# Shaping a minibinder against a VapC toxin

The target was a type II toxin-antitoxin system VapC family toxin from an unclassified Corynebacterium.

Target sequence: MAAWYFDTTGALKLLLREAESPQLVAAIRNINPQLYISDLGVTELRRAAQRETNLTQQLVSNLLRKFHVVQIDRPVFNQAGLLPGRHLRSLDALHVAIALDMQADALIAYDKRMLVAANEAGLQILSPGA

Starting minibinder: RRRVYRDEAKNAKESVKGYIELAKAYKEAKSKGRDPDHLQWLLLIFVAFLLDDYKRAESEELKRIYREAIKKLEEIDPELVKEALEAVKQ

Structure prediction before any mutation:
Amino acid sequence: MAAWYFDTTGALKLLLREAESPQLVAAIRNINPQLYISDLGVTELRRAAQRETNLTQQLVSNLLRKFHVVQIDRPVFNQAGLLPGRHLRSLDALHVAIALDMQADALIAYDKRMLVAANEAGLQILSPGA
Amino acid sequence: RRRVYRDEAKNAKESVKGYIELAKAYKEAKSKGRDPDHLQWLLLIFVAFLLDDYKRAESEELKRIYREAIKKLEEIDPELVKEALEAVKQ
């Protein structure tokens, strides 16, 4: 069973109907992967819900029950810092490093810089509906 | 293995409780003439996931939890379960 790691923008498409959301949901239902999010992603998702009038913390919690939450081991922070890419931001680098560390079968993300960094690091990327 | 089943069942109970609460909020908004499109979309996704979880459940405890939740959702809004099934056509 495939392990899919989500950055926060990918997870948000399961809570907010965006252009890519129907195809992302269909991909999840067809493939039936194991869904992974990190503690970083959980924090970012709850911060997004604070800003979004259509989201509640209860809705976020409902979604998160479908996910395995990955803790970030201390060495992963250094690994993220060592990733190539002059313009890769720290939080994006952490997502890529976490996905690599857990040996995810795919990173589910939509940010172009993160996808380029993930691909260069040898991580499979998927952006259903993009 | 035994602790896994207990943890899975607790997580399943909390999940279905959340789906039922969302369905009640959706029905209330709809009955008041509001446009609950954001709630409807979230419900369709969560109910679709619930139907998939029920189909794939391997323990009798999980099957029972999901079956009871589906029944409650059908009592709240019979069209909700039908619409969730149709949402999978893509």
């Amino acid at each position: 069973m495939a392990a899919w790691y989500f950055d926060t923008t990918g997870a948000l498409k399961l809570l907010l109907r965006e252009a890519e959301s129907p195809q992302l949901v269909a991909a999840i239902r067809n493939i039936n992967p194991q869904l992974y999010i990190s503690d970083l992603g959980v924090t970012e998702l709850r911060r997004a819900a604070q800003r979004e009038t259509n989201l509640t913390q209860q809705l976020v919690s409902n979604l998160l029950r479908k996910f395995h939450v990955v803790q970030i081991d201390r060495p992963v922070f250094n690994q993220a810092g060592l990733l190539p890419g002059r313009h890769l931001r720290s939080l994006d680098a952490l997502h890529v490093a976490i996905a690599l560390d857990m040996q995810a079968d795919a990173l589910i993300a939509y940010d172009k810089r993160m996808l380029v960094a993930a691909n260069e690091a040898g991580l499979q990327i998927l952006s259903p509906g993009a | 293995r035994r602790r896994v089943y207990r943890d899975e069942a607790k997580n399943a109970k909390e999940s279905v409780k959340g789906y039922i609460e969302l369905a009640k909020a959706y029905k209330e908004a709809k009955s008041k003439g509001r446009d609950p499109d954001h709630l409807q979309w979230l419900l369709l996704i969560f109910v679709a996931f619930l139907l998939d979880d029920y189909k794939r459940a391997e323990s009798e405890e999980l099957k029972r939890i999901y079956r009871e939740a589906i029944k409650k959702l059908e009592e709240i809004d019979p069209e909700l379960v039908k619409e969730a099934l149709e949402a999978v056509k893509q």

Every structure and binding effect described here was inferred by computation, not observed in an experiment.

## Around the target's Arg65 and the binder's N-terminal loop

The first variant combined N11S, E14Y and L42E. On binder helix 1, Asn11 hydrogen-bonded to the backbone of target Arg65, while Glu14 formed a salt bridge with its side chain. On helix 2, Leu42 rested against target Leu15 and Leu59. The prediction was weaker binding than for the starting design, which remained the working design.

The binder shifted on the target. Ser11 held no steady contact, Tyr14 touched Arg65 without a salt bridge, and Glu42 kept only Leu59. Placing a charge among leucines was plausibly costly, though the lost polar bonds could also have been responsible.

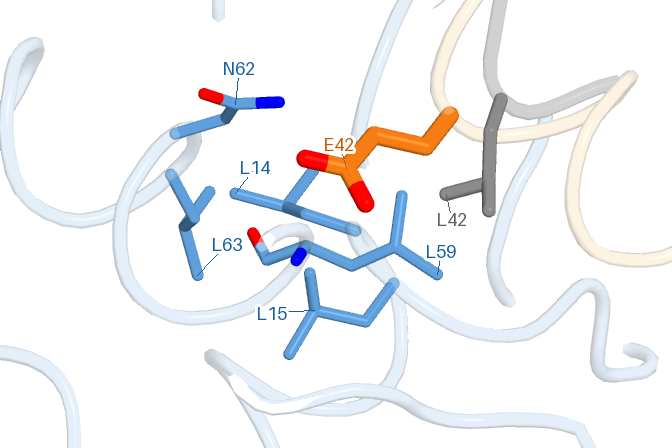
L42E beside target Leu15, Leu59 and Leu63, with the old side chain in gray, the new one in orange and target residues in blue. These views use one predicted model apiece and draw its polar contacts as dashes; the text goes by what most predictions agree on, which may be fewer bonds.

V4L lengthened a residue in the binder's N-terminal loop that had no stable partner on the target. In the model, it seemed to leave affinity intact, and it was not kept. Leu4 only grazed target His68 and Val69, probably too lightly to matter.

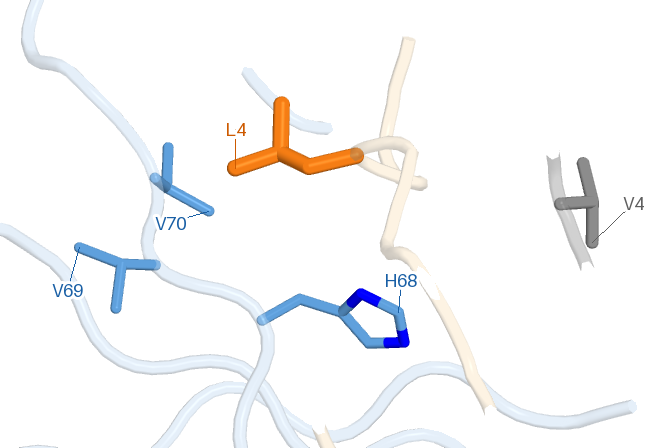
V4L near target His68, Val69 and Val70, with the old binder superimposed on the new pose.

E14I replaced only the glutamate paired with target Arg65. This variant's predicted binding fell short of the working design's. Ile14 still lay against the arginine but could not pair with its charge, and binder Asn11 lost its hydrogen bond too. Nonpolar contact alone apparently did not make up for these polar interactions.

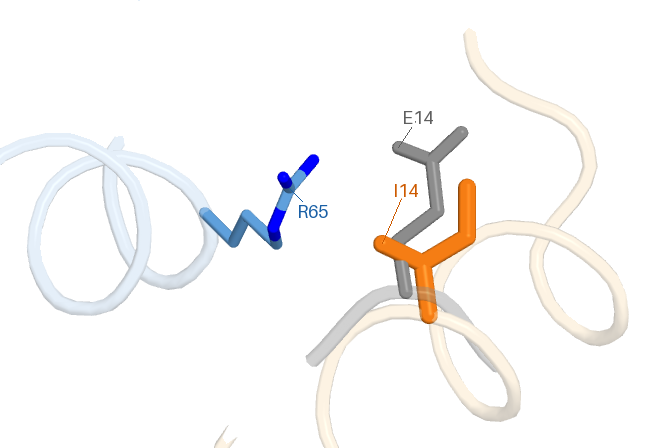
E14I beside target Arg65.

## The polar rim at target Asn32 and Arg65

S15F came with R56K. Binder Ser15 had only brushed target Arg65, while Arg56, on helix 2, lay against target Asn32 and hydrogen-bonded to it. Bearing both mutations, the binder was predicted to bind far less strongly.

Phe15 reached target Asn62 and Arg65, and binder Arg2 found target Gln71, but Lys56 had no lasting contact. The binder also lost the Asn11 hydrogen bond, Glu14's packing against Arg65 and Phe49's contact with target Ile28. The bulky ring may have disturbed its neighbors, and lysine may have been a poor substitute for arginine's broad, hydrogen-bonding tip.

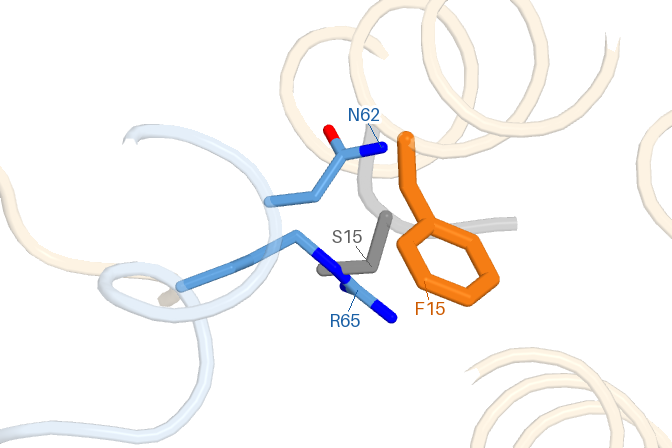
S15F beside target Asn62 and Arg65.

N11Q, E14M and R56Y changed the binder residues bonded to target Arg65 and Asn32. The computed verdict was weakened binding. Gln11 scarcely reached Arg65, while Met14 and Tyr56 stayed against their partners without the salt bridge or hydrogen bond. Binder Trp41 gained a hydrogen bond to the backbone of target Leu14, but Phe49 again left Ile28. Losing polar bonds at both edges of the interface was a likely cause.

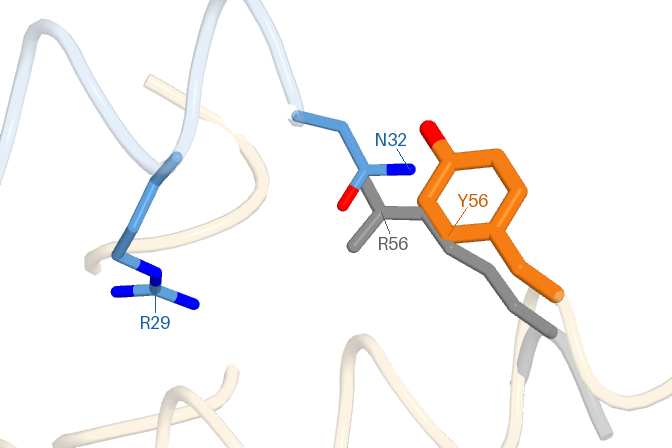
R56Y beside target Arg29 and Asn32.

## Helix 2 and the target's leucine patch

F46L and D52R both altered binder helix 2, where Phe46 sat against target Asn62 and Leu63 and Asp52 formed a salt bridge with target Arg29. The pair seemed to diminish predicted affinity severely. The binder could no longer be placed reliably, so its new contacts were unknown. On chemical grounds, Arg52 would be expected to repel Arg29, and leucine would fill less space than the ring.

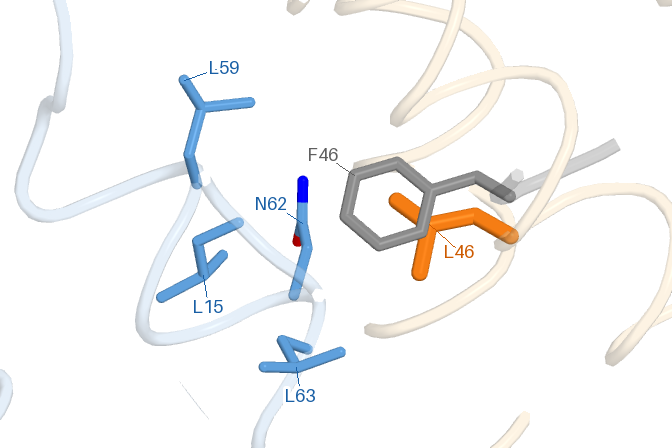
F46L with target Leu15, Leu59, Asn62 and Leu63.

Another variant joined G18Q, F46R and V88I. Binder Gly18, on helix 1, was barely within reach of target Asn62, Phe46 covered Asn62 and Leu63, and Val88, in the C-terminal loop, leaned on target Arg29. Its modelled binding fell far below that of the working design.

Gln18 met Asn62, Ile88 kept Arg29, and Arg46 hydrogen-bonded to Asn62 while still touching Leu63. Binder Leu22, however, lost target Leu59. Both variants that replaced Phe46 fared very badly, suggesting that this site suited an aromatic ring, though neither changed it alone.

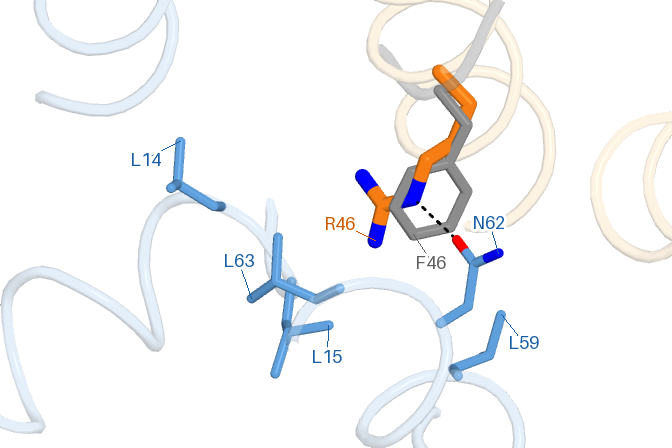
F46R among target Leu14, Leu15, Leu59, Asn62 and Leu63.

R3Y was paired with L42F. Binder Arg3 had no regular target contact, and Leu42 touched target Leu15 and Leu59. With these mutations, the binder was predicted to bind more strongly, and it became the working design.

Phe42 kept both leucines and extended to target Asn62 and Leu63, whereas Tyr3 merely skimmed target Tyr36 and His68. Binder Leu22 added target Gln58 and Asn62, and Phe46 traded Asn62 for target Lys66. Fuller coverage of the leucine patch was the likeliest explanation, although L42F was not tested alone. The Glu14 salt bridge disappeared, so it was evidently dispensable in this setting.

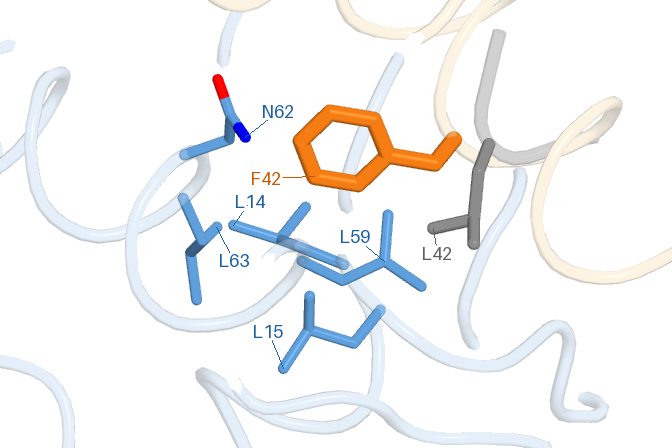
L42F among target Leu14, Leu15, Leu59, Asn62 and Leu63.

## Helix 1 and the loop before it

V4L was tried on the new working design, where binder Val4 lightly touched target Val69. The binding prediction was essentially unchanged, and valine stayed. Leu4 made glancing contact with target His68 and Val69, while binder Arg6 lost a hydrogen bond to the backbone of target Phe67 at no apparent net cost.

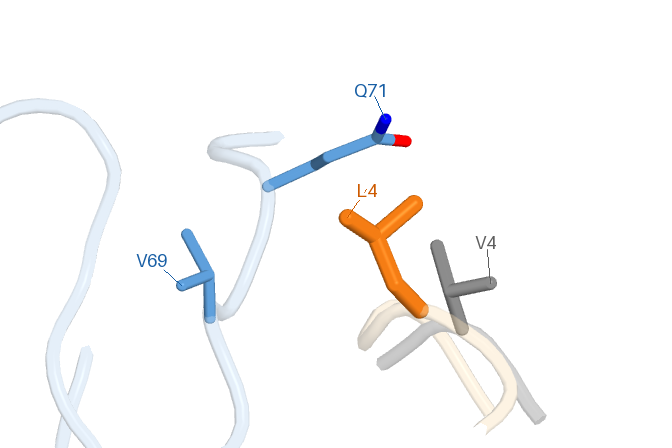
V4L near target Val69 and Gln71.

L22I altered a binder helix 1 residue that lay across target Gln58, Leu59 and Asn62. It appeared to enhance computed affinity and was carried forward. Ile22 retained Leu59 and Asn62, and binder Leu39 now reached Leu59 as well. Isoleucine is the same size as leucine but branches closer to the backbone, a shape that may have let both helices settle around Leu59.

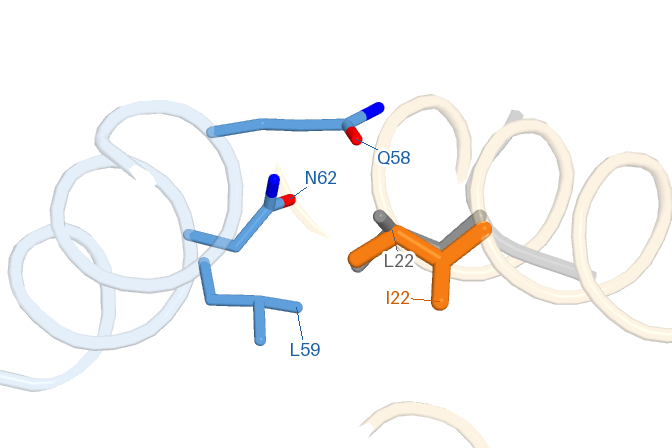
L22I beside target Gln58, Leu59 and Asn62.

R6N and G18D followed, both on helix 1. Binder Arg6 had no persistent contact at this stage, and Gly18 only brushed target Asn62. The variant underperformed the working design in predicted binding.

Asn6 stayed unengaged. Asp18 hydrogen-bonded to target Gln58 and Asn62 and formed a salt bridge with Arg65, and the Glu14 salt bridge returned. Meanwhile, Asn11 lost its hydrogen bond, Ile22 left Asn62 and Leu39 left Leu59. Polar groups must shed water to pair up, so the new bonds may have been worth less than the contacts they displaced.

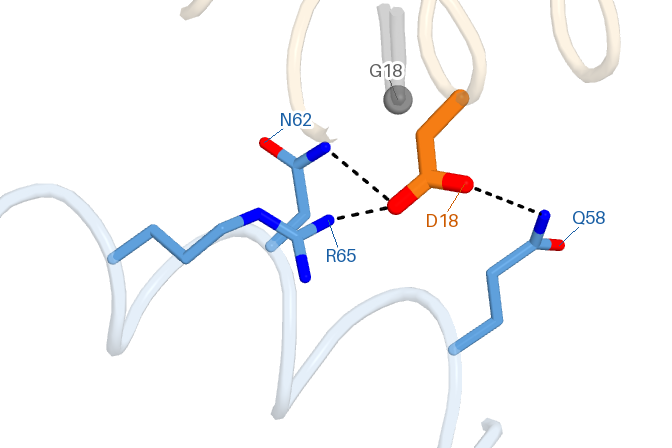
G18D beside target Gln58, Asn62 and Arg65.

V4F put a ring in the binder's loop, where Val4 now grazed target His68. Carrying this mutation, the binder was expected to bind about as strongly as before, and the working design stood. Phe4 touched His68 just as faintly, suggesting that extra bulk found nothing to fill.

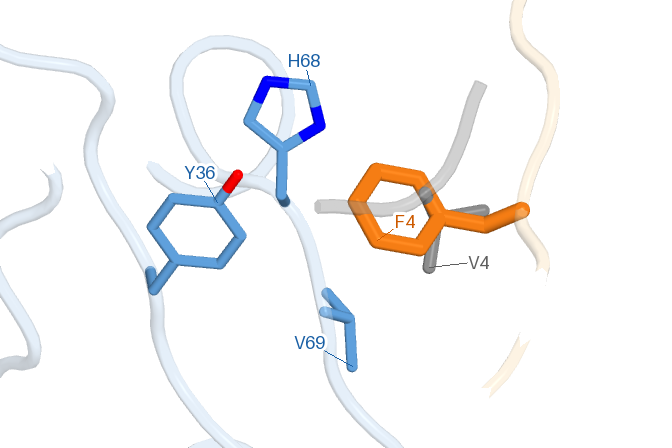
V4F near target Tyr36, His68 and Val69.

## Across the helical face and the terminal loops

Y19H, R56K and A84K spanned three binder helices. Tyr19 lightly touched target Asn62 and Lys66, and Ala84 skimmed target Arg29. Arg56 hydrogen-bonded to both target Asn32 and the backbone of Arg29. The prediction was greatly weakened binding.

His19 settled against Asn62, Lys84 found no steady partner, and Lys56 kept Asn32 but missed the Arg29 backbone. Helix 1 gained other contacts, while binder Phe46 lost Lys66. Both variants containing R56K thus suffered large predicted losses, hinting that arginine bridged this edge better, though the accompanying mutations could have contributed.

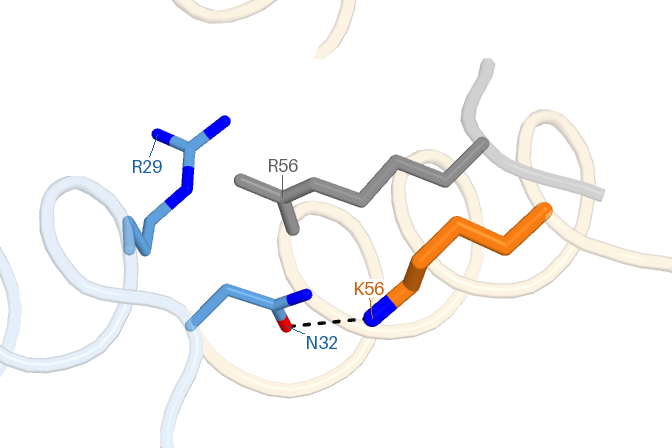
R56K beside target Arg29 and Asn32.

Y3I was combined with the reversal I22L. Binder Tyr3 had faint contact with target His68, and Ile22 sat against target Leu59 and Asn62. Together they seemed to reduce modelled affinity. Ile3 made no stable contact, and Leu22 regained target Gln58, but binder Leu39 came away from Leu59. This mirrored the earlier L22I result, although position 3 may also have played a part.

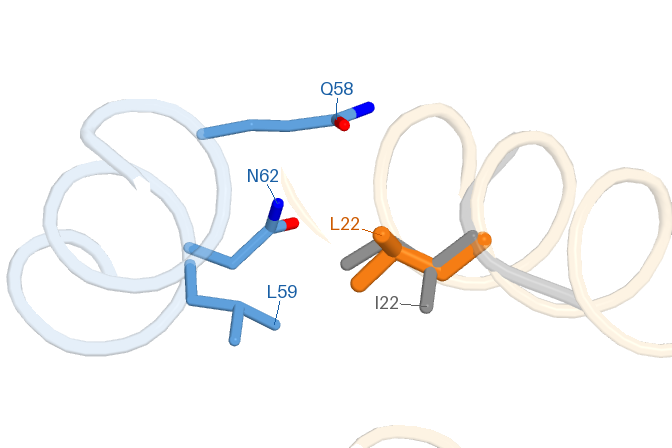
I22L beside target Gln58, Leu59 and Asn62.

Y5N replaced a binder loop tyrosine that had no consistent contact with the target. This variant's predicted binding roughly matched the working design's, and it was not adopted. Asn5 barely reached target His68, consistent with a position that contributed little.

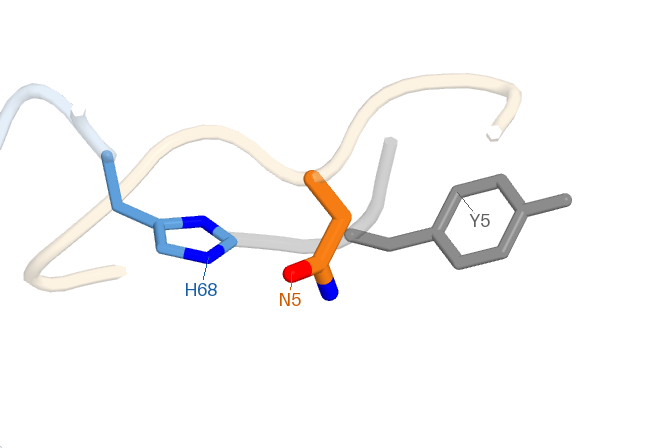
Y5N near target His68.

Y5N then appeared alongside I45V and V88P. Binder Tyr5 was unengaged, Ile45 on helix 2 touched target Leu14 and Val25, and Val88 rested against target Arg29. Bearing all three mutations, the binder was predicted to bind more strongly, and it became the working design.

Asn5 had no steady contact, Val45 kept only Val25, and Pro88 just brushed target Ala26 and Arg29. The gains appeared at binder Trp41, which hydrogen-bonded to the backbone of target Leu14 and pressed against Leu15 and Val25. A smaller residue at 45, one helical turn away, may have made room for the tryptophan. Y5N alone had been neutral, but the effects of I45V and V88P could not be separated.

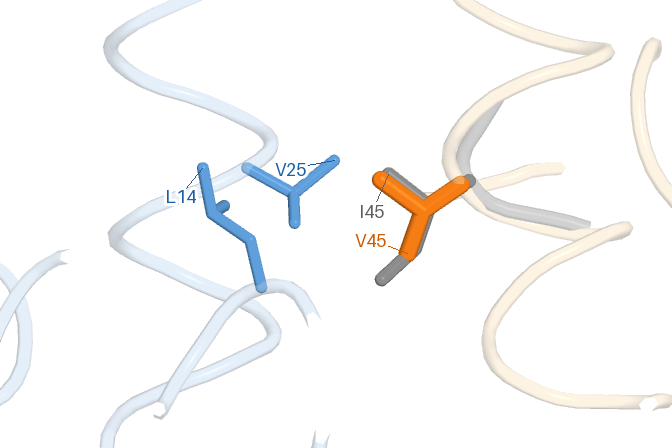
I45V beside target Leu14 and Val25.

## The interface as a whole

That variant was the best overall, carrying R3Y, Y5N, L22I, L42F, I45V and V88P. It was predicted to bind far better than the starting design, with a confidently modelled interface.

Final sequence: RRYVNRDEAKNAKESVKGYIEIAKAYKEAKSKGRDPDHLQWFLLVFVAFLLDDYKRAESEELKRIYREAIKKLEEIDPELVKEALEAPKQ

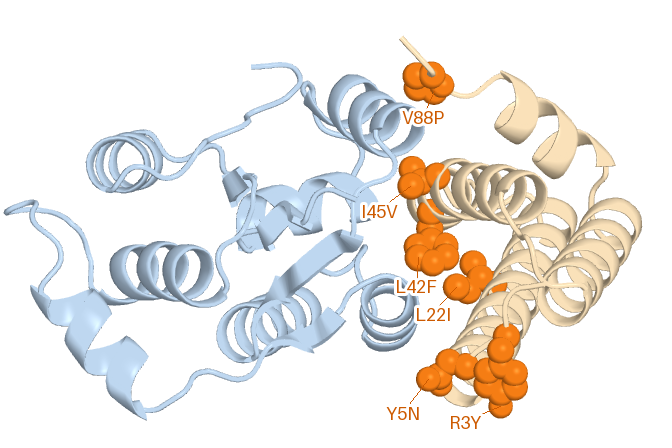
The whole final complex, with the target in pale blue, the binder in pale orange and side chains that differ from the start as orange spheres.

The predictions favored a closely fitted hydrophobic center built on binder helix 2. Aromatic Phe42 and Phe46 covered the target's Leu15, Leu59 and Leu63 patch, Trp41 lay along target Leu15 to Arg17 and reached Val25, and Phe49 met target Val25, Ile28, Arg29 and Lys66. Around these rings, shape appeared to matter more than bulk. Isoleucine was preferred to leucine at binder position 22, with Leu39 joining it against Leu59, and the best design had a compact valine at 45.

At the rim, the favored designs kept complementary polar residues: binder Asp52 opposite target Arg29, Asp53 opposite target Lys66, Arg56 at target Asn32 and the Arg29 backbone, and Asn11 at the backbone of target Arg65.

The predictions went against isoleucine at binder position 14. They also disfavored variants that put a charge at 42 or 46, shrank Phe46, reversed the charge of Asp52, enlarged Gly18, or replaced Asn11 or Arg56, although all of those warnings came from combined mutations. Single changes at loop positions 4 and 5 made little difference, and new polar bonds brought no predicted benefit when packing against target Leu59 was lost along the way.